# Mutations at the interface of a minibinder and a lactose/cellobiose-specific IIB component

A methionine projecting from a helix marked the binding site on the target, the lactose/cellobiose-specific IIB component of a phosphotransferase system. Nearby lay a loop bearing a proline and a glutamine, followed by a helical tyrosine. All structures and outcomes described here were computed rather than measured, and real binding may differ.

Target sequence: MAKTTIMLACAAGMSTSLLVTKMQAAADEKGLDTEIFAVPAPEVDDILSEKKVDVLLLGPQVRYLLDQFTEKLAQKNIPVGVIPMVDYGMMNGSKVLALAEELIGG

Starting 84-residue minibinder: GPGPAPGESEDAFRYLLRMAIDVLETALAKLSPEDMRKQIRYVIEFLEKGGVPPEYFREVRENMGDAERAIRILLRVVREILAN

A model of the two together, with the target as the first chain:
């Protein structure tokens, strides 16, 4: 089975390591072979040139980038979504993982 | 003051307010005026869905021509709600 890769884009200087850890725990519990990592939003383009990514999730602080990433990544068939403020603030890894799965499956 | 929408917890409402502050402070520190306006509209939309009546944002809407001023007004509004 092919590995699923989920990239999160965050504001520079923001730590999302706990959210990623909780998302990975939820993926492991579901038996999903999933790679999950976060980068600062300015690094997204460089990472996409080097690595296969199946979905991009934007943190609420970089939501203003949604339209431009959606347009750019449509050419690569990579869906883009925004992590809801409440799920990001509560570090709800299970709900954020579910959003990623929905975007990939939809 | 405003509280959570029906069916929402008080804890989730307070996290929403804190996250809104973080979004706005990031925008004020780093973004162009046009991108600040995008974040203002986004924050207001989520605060209204989360239980804050639209009248709380009248002054913000009246000042959207000056994005920095609009953000500072919105920060004041959200901080006042969170403090009470």
């Amino acid at each position: 089975m092919a590995k699923t890769t989920i990239m999160l884009a965050c504001a520079a200087g923001m730590s999302t390591s706990l959210l990623v850890t909780k998302m990975q725990a939820a993926a492991d519990e579901k038996g999903l072979d999933t790679e999950i990592f976060a980068v600062p939003a300015p690094e997204v383009d460089d990472i996409l040139s080097e690595k296969k990514v199946d979905v991009l999730l934007l943190g609420p602080q970089v939501r203003y980038l949604l339209d431009q990433f959606t347009e750019k990544l449509a050419q690569k068939n990579i869906p883009v979504g925004v992590i809801p403020m409440v799920d990001y603030g509560m570090m709800n890894g299970s709900k954020v993982l579910a959003l990623a799965e929905e975007l990939i499956g939809g | 003051g405003p509280g959570p929408a029906p069916g929402e917890s008080e804890d989730a409402f307070r996290y929403l307010l804190r996250m809104a502050i973080d979004v706005l402070e990031t925008a004020l520190a780093k973004l162009s005026p046009e991108d600040m306006r995008k974040q203002i509209r986004y924050v207001i939309e989520f605060l209204e869905k989360g239980g804050v009546p639209p009248e709380y944002f009248r002054e913000v809407r009246e000042n959207m021509g000056d994005a920095e001023r609009a953000i500072r007004i919105l920060l004041r509004v959200v901080r006042e709600i969170l403090a009470n």

On the binder's first helix, Tyr15, Leu16, Met19 and Val23 covered a surface running from target Met90 across Met85 to Pro60, while Asp22 hydrogen-bonded to target Gln61. The second helix placed Gln39 against the target backbone, and Tyr42 and Phe46 against target Met85. Each mutant was compared with the parent sequence, the best design at that point.

## Valine 23 to alanine and glutamine 39 to aspartate

Mutating valine 23 to alanine and glutamine 39 to aspartate was predicted to destabilize the complex greatly. Val23 had rested on target Pro60 and Gln61, and Gln39 had hydrogen-bonded to the backbone of target Pro60, Gln61 and Tyr64. No reliable pose emerged, but both replacements were shorter, and aspartate lacked the amide's hydrogen-bond donor.

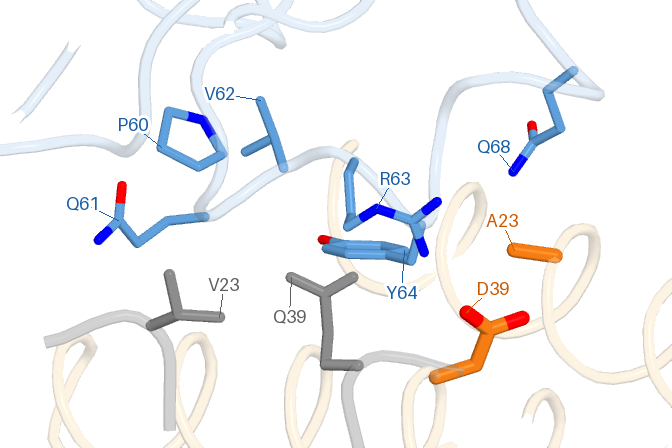
Valine 23 to alanine and glutamine 39 to aspartate near target Pro60, Gln61 and Tyr64, with old side chains gray, new ones orange and target residues blue. Each close-up shows one of several predicted models, with close polar atoms joined by dashes; a bond that most other predictions lack is treated as absent in the text.

## Glutamine 39 to tryptophan

The glutamine 39 to tryptophan mutant scored far below the parent sequence. Its placement was uncertain; a bulky indole probably could not reproduce the amide's bonds to the target backbone.

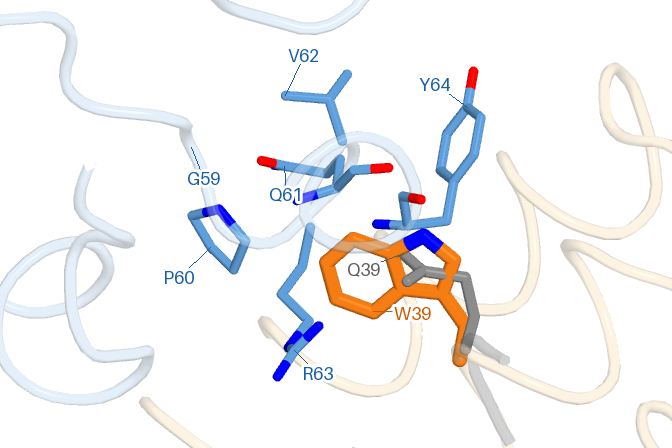
Glutamine 39 to tryptophan, overlaid on the parent pose, near target Pro60, Gln61 and Tyr64.

## Alanine 20 to leucine

A large destabilization was predicted for alanine 20 to leucine. Ala20, on the first helix, had only grazed target Met85. The mutant had no dependable pose, suggesting little room there for a larger side chain.

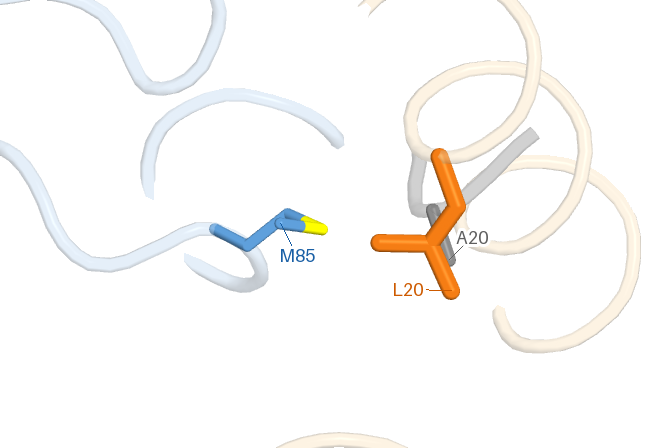
Alanine 20 to leucine beside target Met85.

## Aspartate 22 to glutamate and isoleucine 81 to leucine

Aspartate 22 to glutamate with isoleucine 81 to leucine scored about level with the parent sequence, which was retained. The longer acid preserved the hydrogen bond to target Gln61, while position 81, on the fourth helix, made no lasting target contact with either residue.

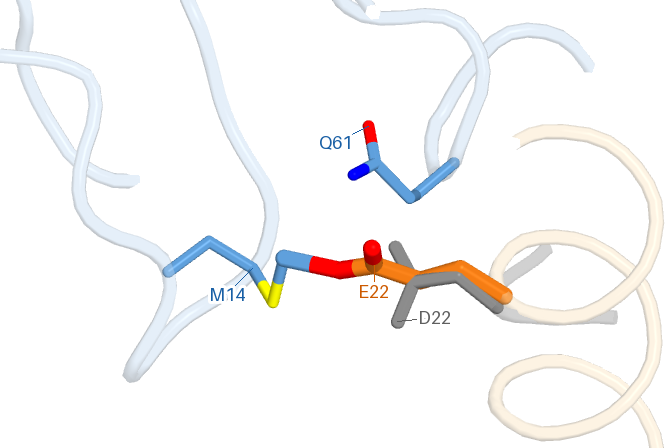
Aspartate 22 to glutamate near target Met14 and Gln61.

## Leucine 31 to glycine and glutamine 39 to methionine

Together, leucine 31 to glycine and glutamine 39 to methionine were predicted to destabilize the complex. Both Leu31, in a binder loop, and Gln39 had leaned on target Tyr64. The pose became uncertain, perhaps because glycine offered no side chain and methionine no amide.

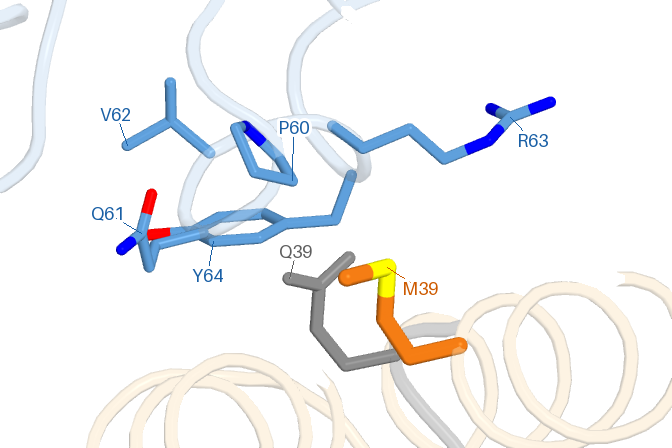
Glutamine 39 to methionine near target Pro60, Gln61 and Tyr64.

## Glutamate 8 to methionine

Glutamate 8 to methionine scored above the parent sequence and was carried forward. Neither residue at this loop position touched the target consistently, so the contacts did not explain the gain.

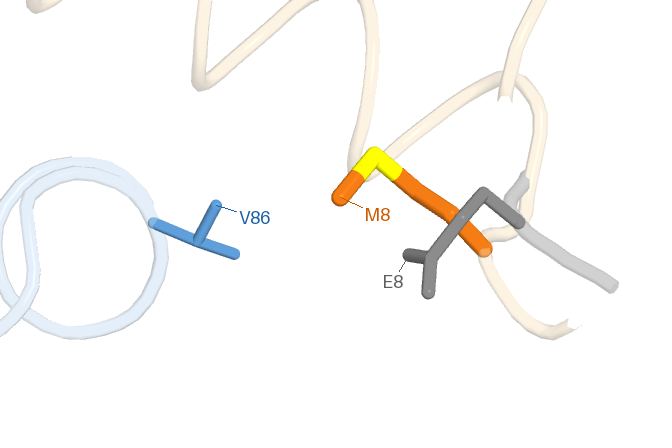
Glutamate 8 to methionine, shown with target Val86.

## Aspartate 22 to histidine and glutamine 39 to methionine

Combining aspartate 22 to histidine with glutamine 39 to methionine was predicted to be strongly destabilizing. Both original side chains had hydrogen-bonded to target Gln61. Losing them together may explain why the binder could not be placed reliably.

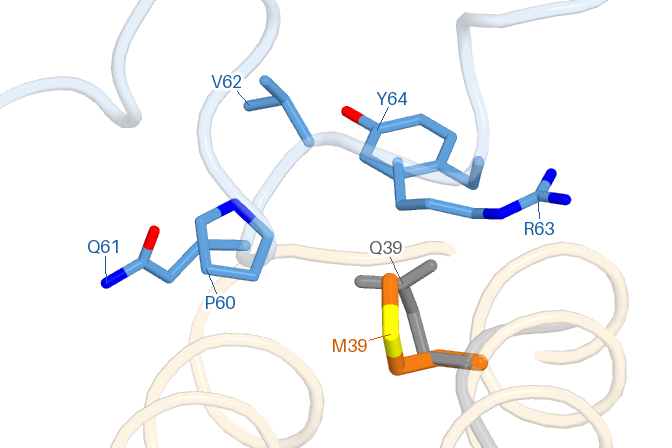
Glutamine 39 to methionine, overlaid on the parent pose, near target Gln61 and Tyr64.

## Valine 23 to leucine and lysine 30 to tyrosine

With valine 23 to leucine and lysine 30 to tyrosine, the design scored far below the parent sequence. Val23 had fitted against target Pro60, Gln61 and Met85, and Lys30 had hydrogen-bonded to the backbone of target Ala12. Crowding or the loss of that bond could have been responsible, but the new pose was too uncertain to tell.

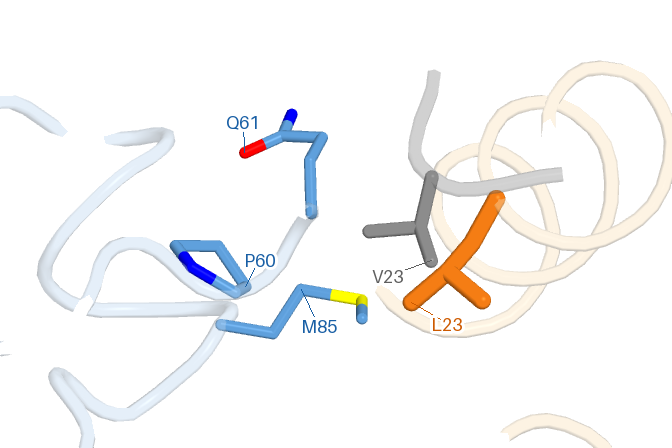
Valine 23 to leucine near target Pro60, Gln61 and Met85.

## Leucine 16 to arginine

Leucine 16 to arginine was predicted to destabilize the complex severely. Leu16 had lain against target Met85, a nonpolar partner probably ill suited to a charged side chain, and no convincing pose remained.

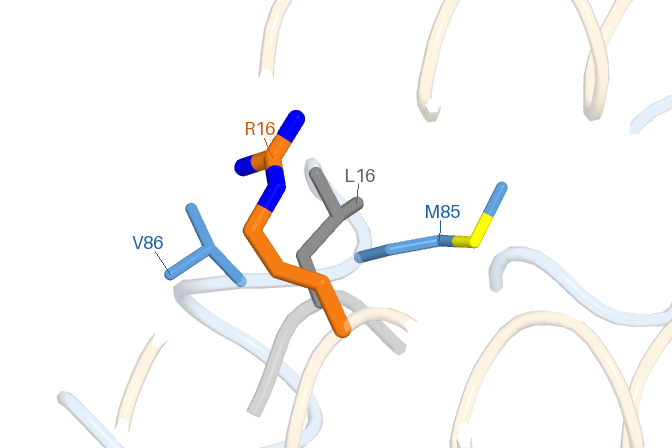
Leucine 16 to arginine beside target Met85 and Val86.

## Methionine 19 to leucine and aspartate 22 to glutamate

Pairing methionine 19 to leucine with aspartate 22 to glutamate put the design far below the parent sequence. Met19 had reached target Met85, Tyr88 and Gly89, whereas the mutant's placement was unclear. Glutamate had earlier kept the bond to target Gln61, making leucine the likelier cause.

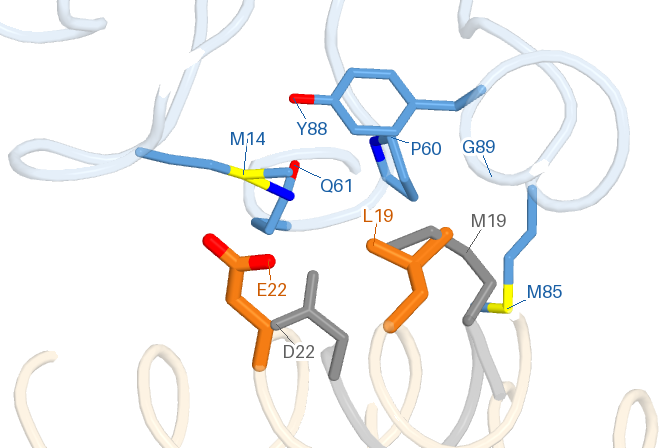
Methionine 19 to leucine and aspartate 22 to glutamate near target Gln61, Met85 and Tyr88.

## Aspartate 35 to leucine

Aspartate 35 to leucine, on the second helix, scored below the parent sequence. Leucine still met target Tyr64, but binder Lys38 lost its contact with that residue. The aspartate may have positioned the lysine through charge attraction.

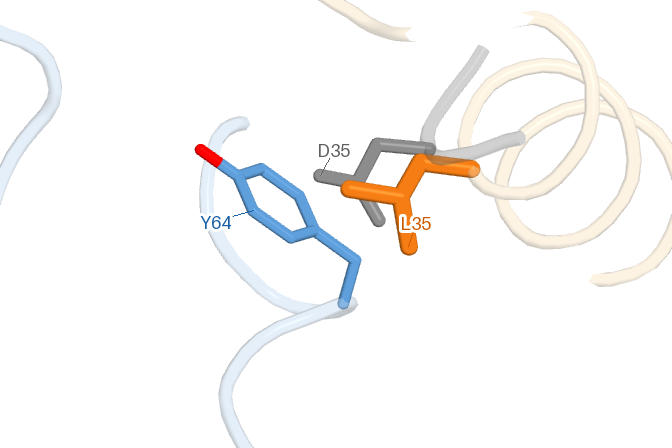
Aspartate 35 to leucine beside target Tyr64.

## Tyrosine 15 to serine and phenylalanine 46 to leucine

Predicted stability was essentially unchanged by tyrosine 15 to serine with phenylalanine 46 to leucine, and neither was kept. Ser15 touched target Met90 but no longer Gly89, while Leu46 maintained the contact with target Met85. Neither aromatic ring appeared essential.

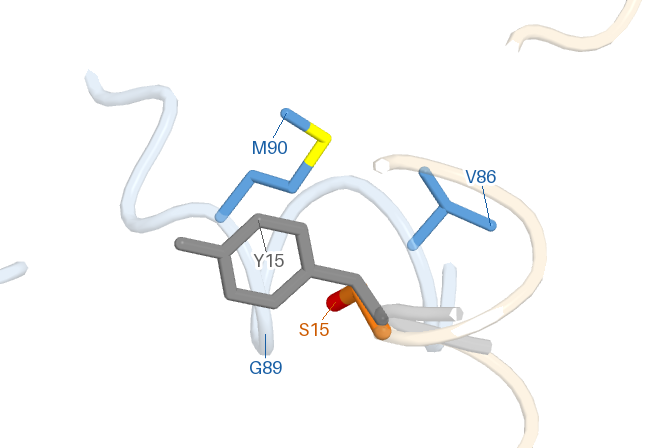
Tyrosine 15 to serine near target Gly89 and Met90.

## Methionine 19 to leucine

Alone, methionine 19 to leucine scored far below the parent sequence. Leucine met target Met85 and Tyr88 but missed Gly89, and binder Tyr15, Leu16 and Thr26 lost contact with target Met90, Met85 and Gln61, respectively. Replacing a flexible chain with a branched one seemed to unseat the first helix.

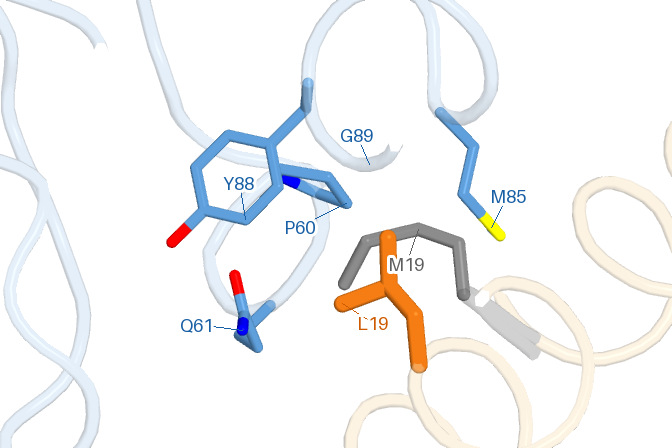
Methionine 19 to leucine near target Met85, Tyr88 and Gly89.

## Tyrosine 15 to alanine and tyrosine 42 to phenylalanine

Tyrosine 15 to alanine and tyrosine 42 to phenylalanine were jointly predicted to stabilize the complex greatly, and both entered the parent sequence. Ala15 still touched target Gly89 and Met90, perhaps allowing a closer fit. Phe42 retained target Pro60, Arg63 and Met85 and added nonpolar Val82. The two contributions could not be separated.

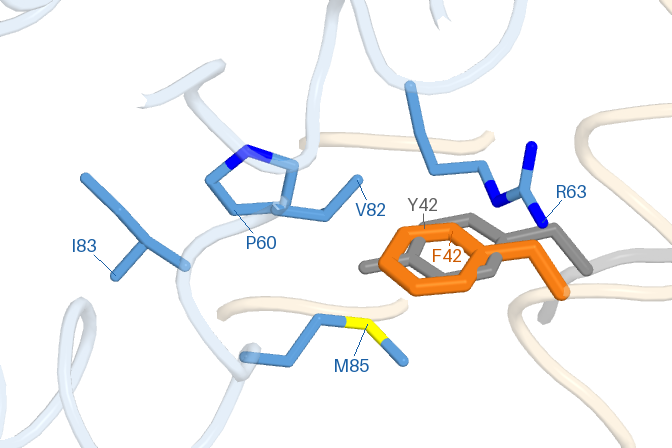
Tyrosine 42 to phenylalanine near target Pro60, Arg63, Val82 and Met85.

## Phenylalanine 42 to tyrosine and phenylalanine 46 to glutamate

The mutant combining phenylalanine 42 to tyrosine with phenylalanine 46 to glutamate scored above the parent sequence and replaced it. Restored Tyr42 gave up target Val82, and Glu46 kept target Met85 but not Pro84. These losses did not explain the gain, although glutamate may have suited a partly exposed edge.

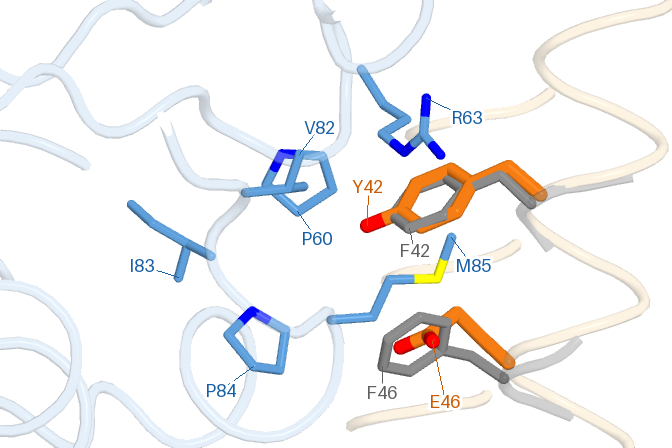
Phenylalanine 42 to tyrosine and phenylalanine 46 to glutamate near target Arg63, Pro84 and Met85.

## Aspartate 22 to histidine and valine 23 to tryptophan

Substantial destabilization was predicted for aspartate 22 to histidine with valine 23 to tryptophan. His22 lost the bond to target Gln61 and only brushed Met14, while Trp23 kept valine's partners and added target Tyr88. Binder Met19 gained target Gly89, and binder Tyr42 gained target Val82 and a backbone hydrogen bond to Ile83. However, binder Ala15 left target Gly89 and Met90, and binder Thr26 left target Gln61, suggesting a displaced first helix.

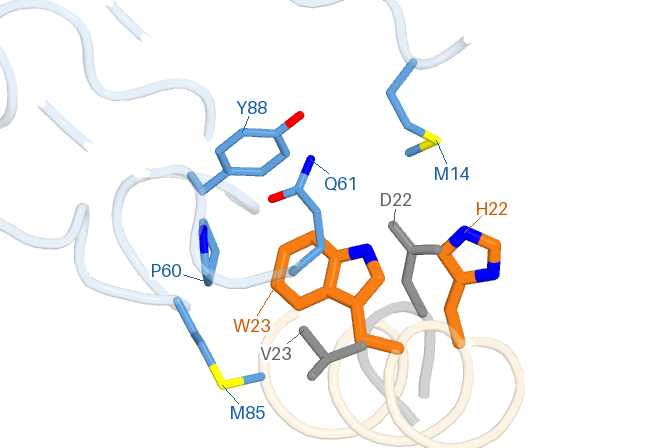
Aspartate 22 to histidine and valine 23 to tryptophan near target Met14, Gln61 and Tyr88.

## The resulting design and the target's preferences

The best design carried glutamate 8 to methionine, tyrosine 15 to alanine and phenylalanine 46 to glutamate. It scored far above the start, with a confidently predicted interface.

Final sequence: GPGPAPGMSEDAFRALLRMAIDVLETALAKLSPEDMRKQIRYVIEELEKGGVPPEYFREVRENMGDAERAIRILLRVVREILAN

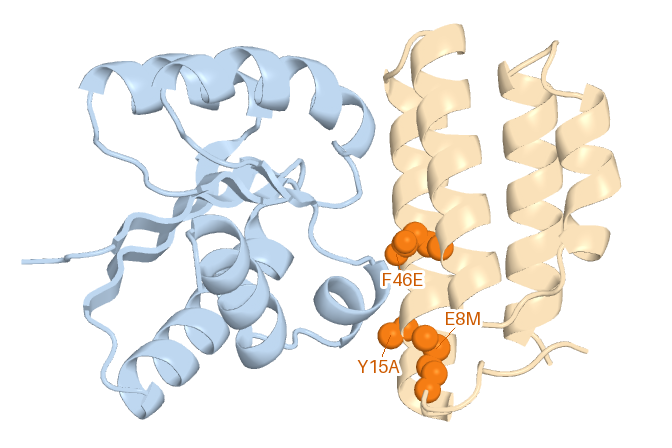
The final complex, with the target pale blue, the binder pale orange and side chains differing from the start as orange spheres.

The predictions favored a closely fitted nonpolar face over target Pro60, Met85 and Tyr88, built from binder Leu16, flexible Met19 and compact Val23, with small Ala20 alongside. They also favored an acid at binder position 22 for target Gln61, Gln39 for the target backbone, and Leu31, Asp35 and Lys38 around target Tyr64. The highest-ranked designs had alanine at position 15 and an aromatic ring at 42, while 46 accepted glutamate. They disfavored branching at 19, positive charge at 16, added bulk at 20 and, in the combinations tried, any resizing of Val23 or loss of the Gln39 amide.